The starting design is an antibody Fv that sits across strands, loops and a short helical stretch of a Hedgehog/Intein (Hint) domain-containing protein from Paracoccaceae. All structures and binding outcomes described here are computed, not measured.

Target: MTRSIHDSLLTRNTTCSSSIGATTLPIGTIIYTLDGALPVEYLSPGDRIVTRAGVKKLRGVLTNRSGFQLSFDRPEVFYADGAEIRAI

Starting design: VH: EVQLQQSGAELVKPGASVKLSCKASGYTFTDLDMYWVKQRPGQGPEWIGEIYVLNLKIKFNEKFKSKATLTVDKSSSTAYIQLSSLTSEDSAVYYCSSTVWDIETRTLYEYWGQGTTLTVSS VL: DVVMTQTPKFLLVSAGDRVTITCKASQSVDDDLAWYQQKPGQSPKLLIYYASNRYTGVPDRFTGSGYGTDFTFTISAVQAEDLAVYFCQQLDSVPKTFGGGTKLEIK

Here is the predicted structure of the unmutated complex.
């Protein structure tokens, strides 16, 4: 039923099999959103993020000790501190 | 598996305040987006608001801004809704709900508490 | 506020019938539309999310479709256990408003 890796800042073990290769964004990284340029730690699911394919809704935020990973309905390229970053 | 356990039924007098709780288990609490819904008998549900536990960001139905306050206690993995200046219009079942997005499968999971019945009566 | 107009408000059908419920949004909500089932005395249960994705464990007789403002929910062959109230909810804009509901009764 459930497979996972560790997907939180804690060592909770609901391990799904696959690991995400997406870039981890440090706290304070500026993300272009429809509501303005915002630090990544201020984002929540449902926020409208500017991507190369247009504005897309953020579906999830994976946190870990190194920072944040953003997730969408499909892989997207968004903007973090002005650079294009691929989300998975 | 996320489980949401809500506090028991409340019978309160008009003008009072009440604080209802929703304890989450089975998942990292700080990753949850916690929703609150009001449902009066014979009426459709109303979305009150939500709090994203990680950063305490609140999205709120302006209709409830002066009535309800959403908070969390991270140490007890519990979300709260406080309802003030109660009237008979506040009598309803109050639900908490939460969603989890599984990044690997791109699948949404949604969990509901059992509901708390609030009766405001003189 | 986005107004969700759900029709019909009431259906009485026989087992095996096809049921169609619609929700119309006062503005586009893209695909951010969910359908719920609520049986008496129970919490709502998610059936369909993002307009057309069947929630885990939901039988394939339940389907959803639509994008933008017009959404359809269908039960292809109603069973006795499907007696419930059904709601749509848009999740695109705050407040995340519900439709008025459709009470389904089975003869």
């Amino acid at each position: 039923m459930t497979r996972s890796i560790h997907d939180s800042l804690l060592t909770r073990n609901t391990t799904c099999s696959s690991s995400i290769g997406a870039t981890t964004l440090p706290i304070g990284t500026i993300i272009y959103t429809l509501d303005g340029a915002l630090p990544v730690e201020y984002l929540s699911p449902g926020d409208r993020i500017v991507t190369r394919a247009g504005v897309k809704k953020l579906r999830g935020v994976l946190t870990n000790r190194s920072g944040f990973q953003l997730s969408f309905d499909r892989p997207e390229v968004f903007y973090a501190d002005g650079a294009e970053i691929r989300a998975i | 598996e996320v489980q949401l356990q809500q506090s028991g039924a409340e019978l309160v007098k008009p003008g009072a305040s009440v604080k209802l709780s929703c304890k989450a288990s089975g998942y990292t609490f700080t990753d949850l987006d916690m929703y609150w819904v009001k449902q009066r008998p014979g009426q459709g549900p109303e979305w009150i608001g939500e709090i994203y536990v990680l950063n305490l960001k609140i999205k709120f139905n302006e209709k409830f801004k002066s009535k309800a306050t959403l908070t969390v206690d991270k140490s007890s993995s519990t979300a709260y809704i406080q309802l003030s200046s109660l009237t008979s219009e506040d009598s309803a079942v109050y639900y908490c709900s939460s969603t989890v997005w599984d990044i690997e499968t791109r699948t949404l999971y949604e969990y509901w508490g059992q509901g708390t019945t609030l009766t405001v009566s003189s | 506020d986005v107004v969700m107009t759900q029709t019909p408000k009431f259906l009485l059908v026989s087992a095996g019938d096809r049921v169609t419920i619609t929700c119309k949004a006062s503005q586009s909500v893209d695909d951010d539309l969910a359908w719920y089932q609520q049986k008496p005395g129970q919490s709502p249960k998610l059936l369909i999310y993002y307009a057309s994705n069947r929630y885990t464990g939901v039988p394939d007789r339940f389907t959803g479709s639509g994008y933008g403002t017009d959404f359809t929910f269908t039960i292809s062959a109603v069973q006795a256990e499907d007696l419930a109230v059904y709601f749509c909810q848009q999740l695109d804009s705050v407040p995340k408003t519900f439709g008025g509901g459709t009470k389904l009764e089975i003869k």

Binder residues are marked HC (heavy chain) or LC (light chain) and numbered sequentially along each chain, not by an antibody scheme. Unmarked residues belong to the target.

In CDR-H2, HC Y52 rests on S44 and P45, HC N55 hydrogen-bonds to the target backbone, and HC K57 and HC K59 pair with D47. In CDR-H3, HC W101 covers R59 and G60, HC I103 lies against L62, and HC R106 reaches the loop around R74. LC D31, LC D32 and LC D92 face a basic patch formed by R48, K57 and R59.

## Mutant 1: HC D31E/R106Y

HC D31E/R106Y is a far poorer predicted binder than the starting design. Originally, HC D31 hydrogen-bonds to T63, while HC R106 bonds to the backbone of D73 and I88 and lies along D73, R74 and P75. The mutant cannot be placed reliably, and this result alone does not separate the substitutions.

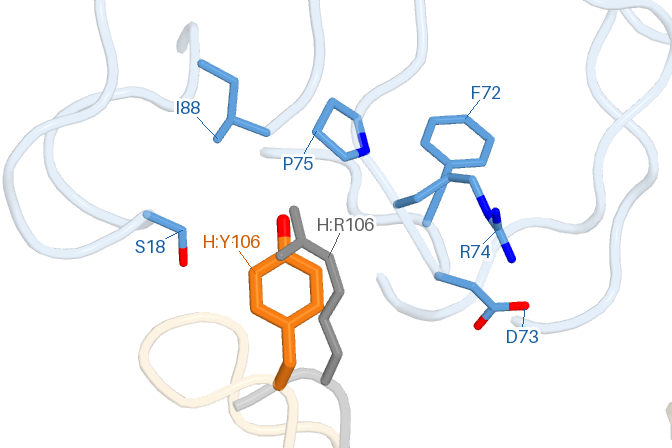
HC R106Y near target F72 to P75 and I88, with the old side chain gray, the new one orange and target residues blue. The close-ups each come from a single predicted structure, whose polar contacts are dashed; some don't hold up in repeat predictions, and the text doesn't count them.

## Mutant 2: HC R106Y

Alone, HC R106Y also gives a far poorer predicted binder, with no dependable pose. This substitution is therefore enough to cause a large loss. Arginine can donate hydrogen bonds to several backbone carbonyls at once, which a rigid ring with a single hydroxyl probably cannot imitate.

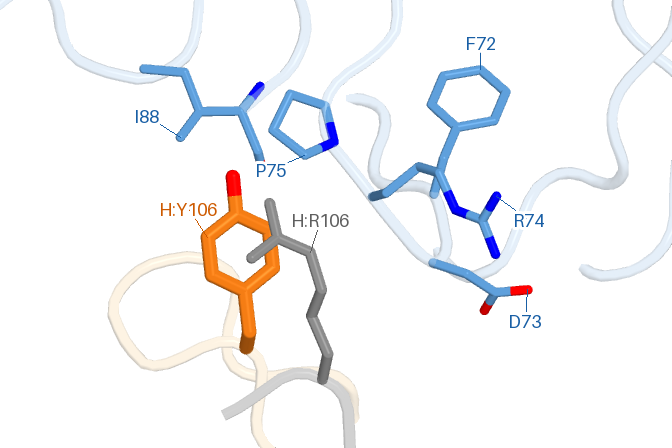
HC R106Y beside target F72, D73, R74, P75 and I88.

## Mutant 3: HC D31E

HC D31E leaves predicted binding about the same. The longer acid gives up the hydrogen bond to T63 and only grazes H6, L62 and T63. The pose shifts, and LC D31 loses its salt bridge to R59, suggesting that neither interaction is essential.

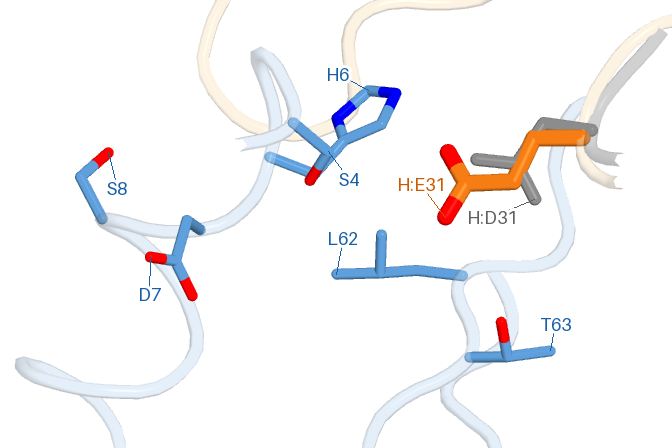
HC D31E near target H6, L62 and T63.

## Mutant 4: HC D33T

With HC D33T, predicted binding is essentially unchanged. Aspartate and threonine both just brush P45 from CDR-H1, so a charge is removed without altering that contact. The starting design remains the running best.

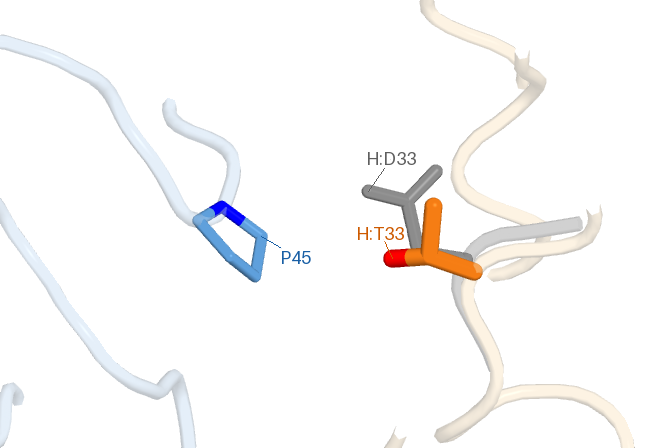
HC D33T beside target P45.

## Mutant 5: HC L54I

HC L54I is a much poorer predicted binder. The CDR-H2 leucine nestles against T63 and F68, whereas the mutant has no trustworthy pose. Isoleucine is the same size but branches closer to the backbone, so its shape may suit this loop badly.

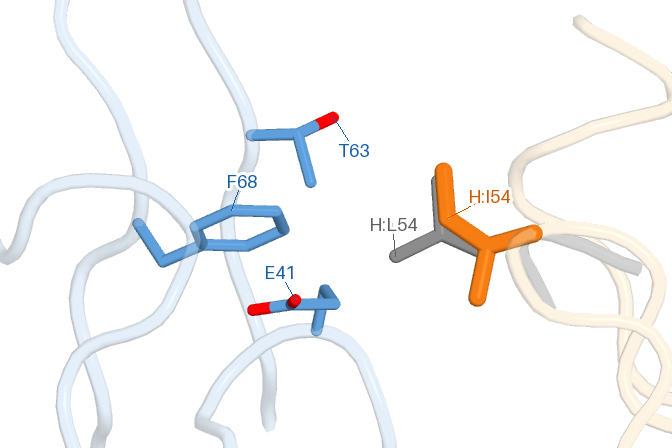
HC L54I among target E41, T63 and F68.

## Mutant 6: HC D102Y/R106S

The CDR-H3 pair HC D102Y/R106S makes a far poorer predicted binder. HC D102 has no consistent target contact to lose, but serine is probably too short to reach the backbone groups that HC R106 holds. With the mutant's pose uncertain and neither substitution tested alone, the cause stays open.

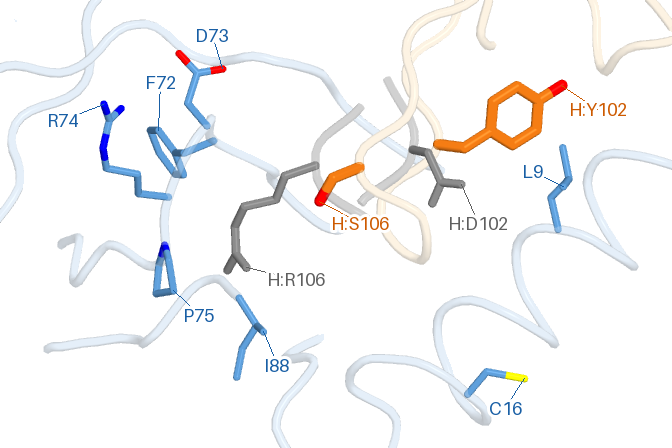
HC D102Y/R106S with target L9, C16, F72 to P75 and I88.

## Mutant 7: HC I103V/LC Y55H

HC I103V/LC Y55H is a better predicted binder and becomes the running best. The smaller valine keeps L62 and S71 as neighbours and exchanges I20 for I88. LC position 55, in CDR-L2, makes no lasting contact as either residue.

The pose shifts, bringing HC W101 against D73, while HC D31 loses its bond to T63, HC L54 leaves F68 and LC D31 no longer pairs with R59. A shorter side chain may let CDR-H3 settle differently, but the gain cannot be assigned to either substitution. Both are carried forward.

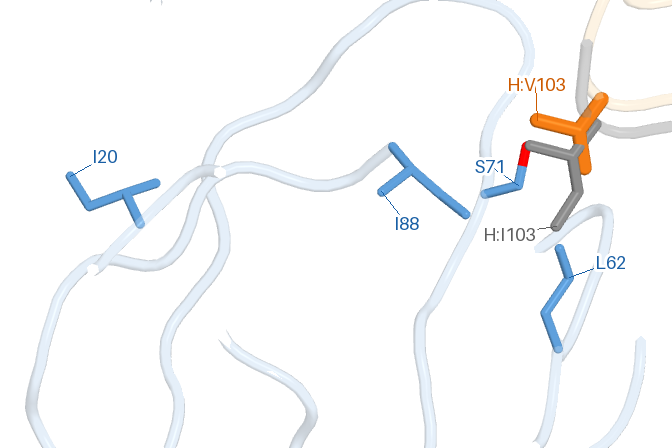
HC I103V among target I20, L62, S71 and I88.

## Mutant 8: HC D31E/R106Y

On the new running best, HC D31E/R106Y yields a poorer predicted binder. HC R106 in this background hydrogen-bonds to the backbone of F72 and I88; tyrosine lies against D73, R74 and P75 without those bonds. HC E31 merely skims T63, where the aspartate has no regular contact. Among other changes, LC D31 regains R59 and HC W101 loses D73.

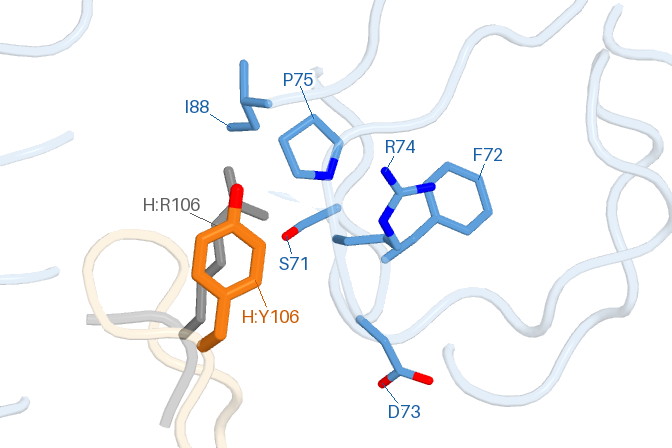
HC R106Y near target S71 to P75 and I88, with the old binder laid onto the new pose.

## Mutant 9: HC V103M

HC V103M is a poorer predicted binder than the running best. Methionine retains L62 and S71 but touches Q69 instead of I88, and HC K57 loses its hydrogen bond to the Y42 backbone. The site may prefer a compact side chain to a long, flexible one.

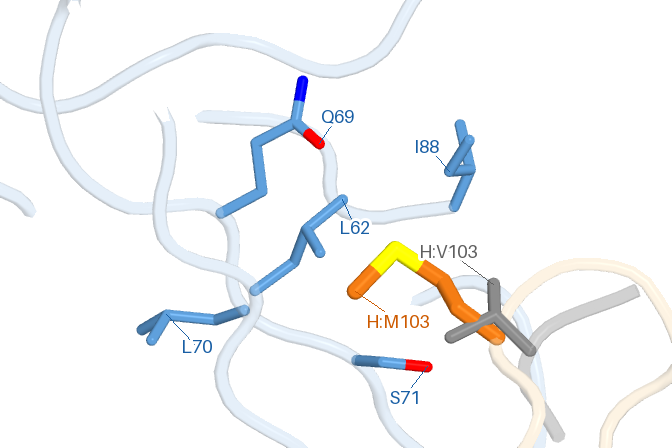
HC V103M among target L62, Q69, S71 and I88.

## Mutant 10: HC R106Y/LC S93F

A poorer predicted binder results from HC R106Y/LC S93F. Here tyrosine contacts D73, R74 and I88 and keeps a hydrogen bond to the I88 backbone, but lacks the arginine's bond to F72. In CDR-L3, phenylalanine hardly reaches R48, just like the serine it replaces, so its ring adds little interface.

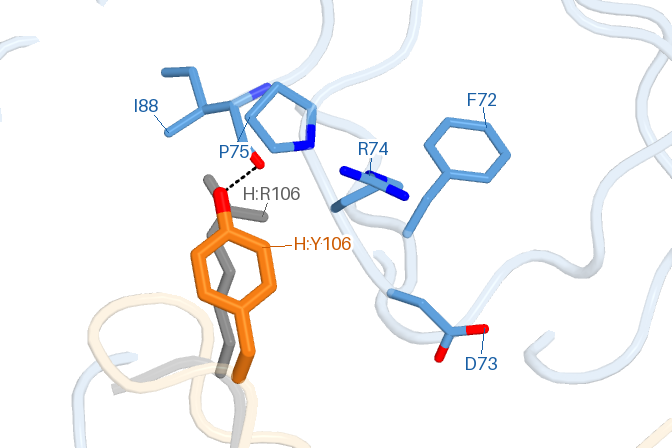
HC R106Y near target F72 to P75 and I88, with the old binder superimposed on the new pose.

## Mutant 11: HC R106Y

By itself, HC R106Y again makes a poorer predicted binder. The ring rests on D73, R74 and P75, the bonds to F72 and I88 disappear, and the pose shifts, with HC K57 releasing Y42. Packing against this loop apparently cannot replace arginine's hydrogen bonding and positive charge.

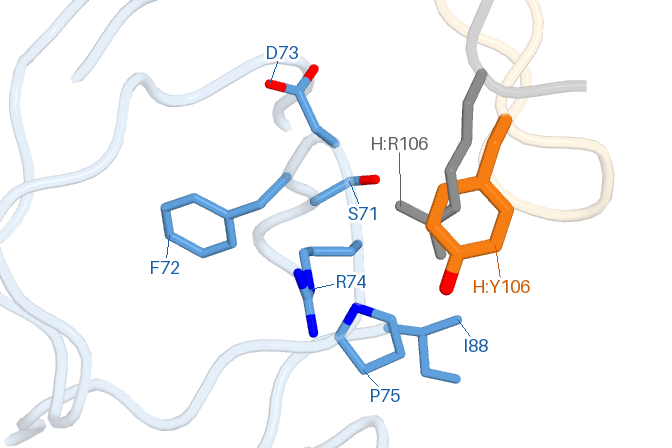
HC R106Y alongside target S71 to P75 and I88.

## Mutant 12: HC D33T

HC D33T now gives a better predicted binder and joins the running best. The residue still only brushes P45, so its own contacts do not explain the gain, although a salt bridge appears elsewhere between LC D30 and target K57. The same substitution is neutral in the starting design, showing that an effect can depend on its background.

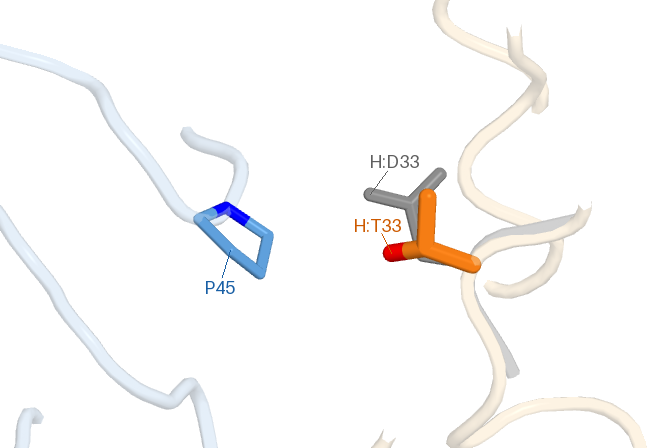
HC D33T beside target P45, with the old binder laid onto the new pose.

## Mutant 13: HC D31E

Adding HC D31E makes no appreciable difference to predicted binding, and it is not kept. A glancing contact with R3 gives way to one with T63, and HC N55 gains a bond to the Y42 backbone. Either acid seems acceptable at this edge of the interface.

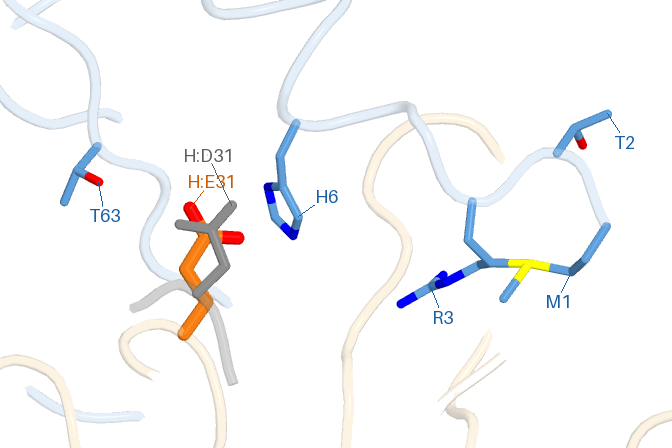
HC D31E near target R3, H6 and T63.

## Mutant 14: HC R106I/LC L91R

HC R106I/LC L91R is a far poorer predicted binder. Isoleucine has no side-chain donors for the backbone of F72 and I88. LC L91, in CDR-L3, makes no persistent target contact, but a charge there could disturb the binder's own packing. No reliable pose emerges, and either substitution could be responsible.

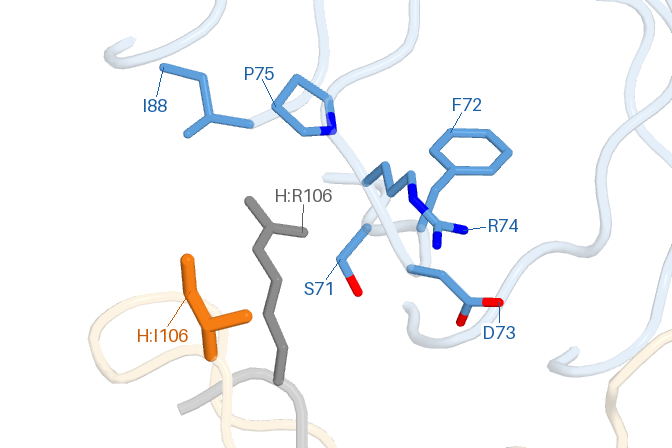
HC R106I near target S71 to P75 and I88.

## Mutant 15: LC Y50R

LC Y50R produces a better predicted binder and is carried forward. The CDR-L2 tyrosine leans on R59, whereas arginine lies against D73 and forms a salt bridge with it. This pairing appears to outweigh both the nearby like charge of R59 and the loss of the links from HC K57 to S44 and from LC D30 to target K57.

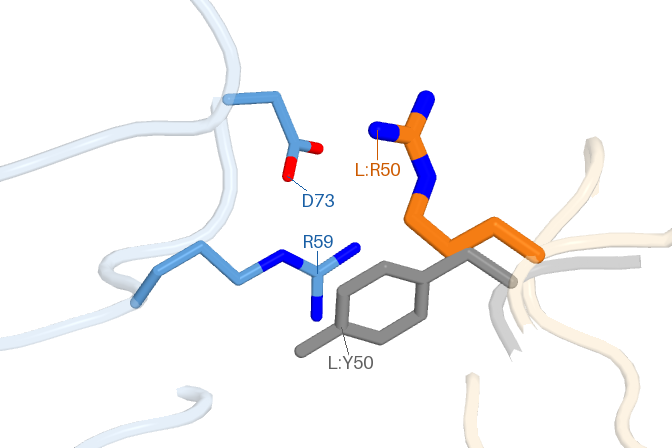
LC Y50R with target R59 and D73.

## Mutant 16: HC Y52L/R106Y

Compared with the running best, HC Y52L/R106Y is a much poorer predicted binder. It removes both the ring that covers S44 and P45 and the arginine that holds F72 and I88, and its pose is unresolved. HC R106Y is unfavorable alone in earlier backgrounds, so the share due to HC Y52L is unknown.

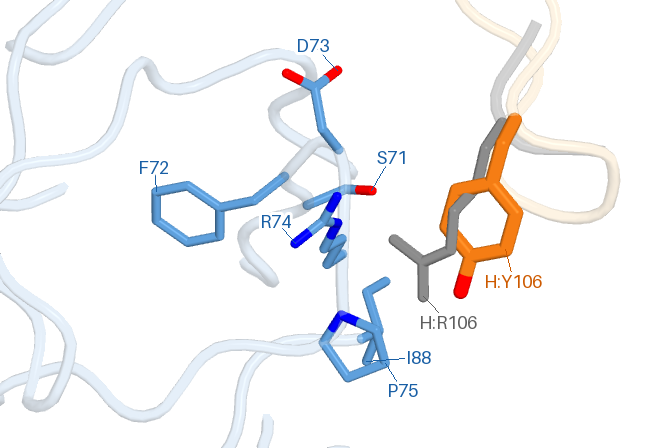
HC R106Y near target S71 to P75 and I88, with the mutant laid onto the earlier design's pose.

## The final design

The overall best carries HC D33T/I103V and LC Y50R/Y55H. It is a far better predicted binder than the starting design, and its interface is modelled with confidence.

Final design: VH: EVQLQQSGAELVKPGASVKLSCKASGYTFTDLTMYWVKQRPGQGPEWIGEIYVLNLKIKFNEKFKSKATLTVDKSSSTAYIQLSSLTSEDSAVYYCSSTVWDVETRTLYEYWGQGTTLTVSS VL: DVVMTQTPKFLLVSAGDRVTITCKASQSVDDDLAWYQQKPGQSPKLLIYRASNRHTGVPDRFTGSGYGTDFTFTISAVQAEDLAVYFCQQLDSVPKTFGGGTKLEIK

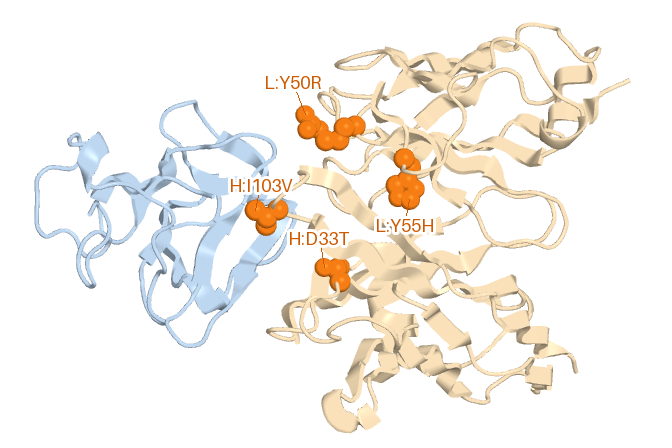
The final complex, with the target pale blue, the binder pale orange and side chains that differ from the start as orange spheres.

The predictions favor a CDR-H3 with arginine at HC 106, bonding to the backbone of F72 and I88, and a compact hydrophobic residue such as valine at HC 103, against L62, S71 and I88. They also favor leucine at HC 54 beside T63, arginine at LC 50 to pair with D73 and, in the later background, threonine at HC 33.

The rest of the modelled interface relies on residues never varied alone. Aromatic HC Y52 covers S44 and P45, and HC W101 covers R59, G60 and D73. Polar HC N55 bonds to the backbone of E41 and L43, basic HC K57 and HC K59 meet D47, and acidic LC D32 and LC D92 engage the target's basic patch.

The predictions argue against tyrosine at HC 106, isoleucine at HC 54 and methionine at HC 103. Serine and isoleucine at HC 106 are also suspect, though each appears only alongside another substitution.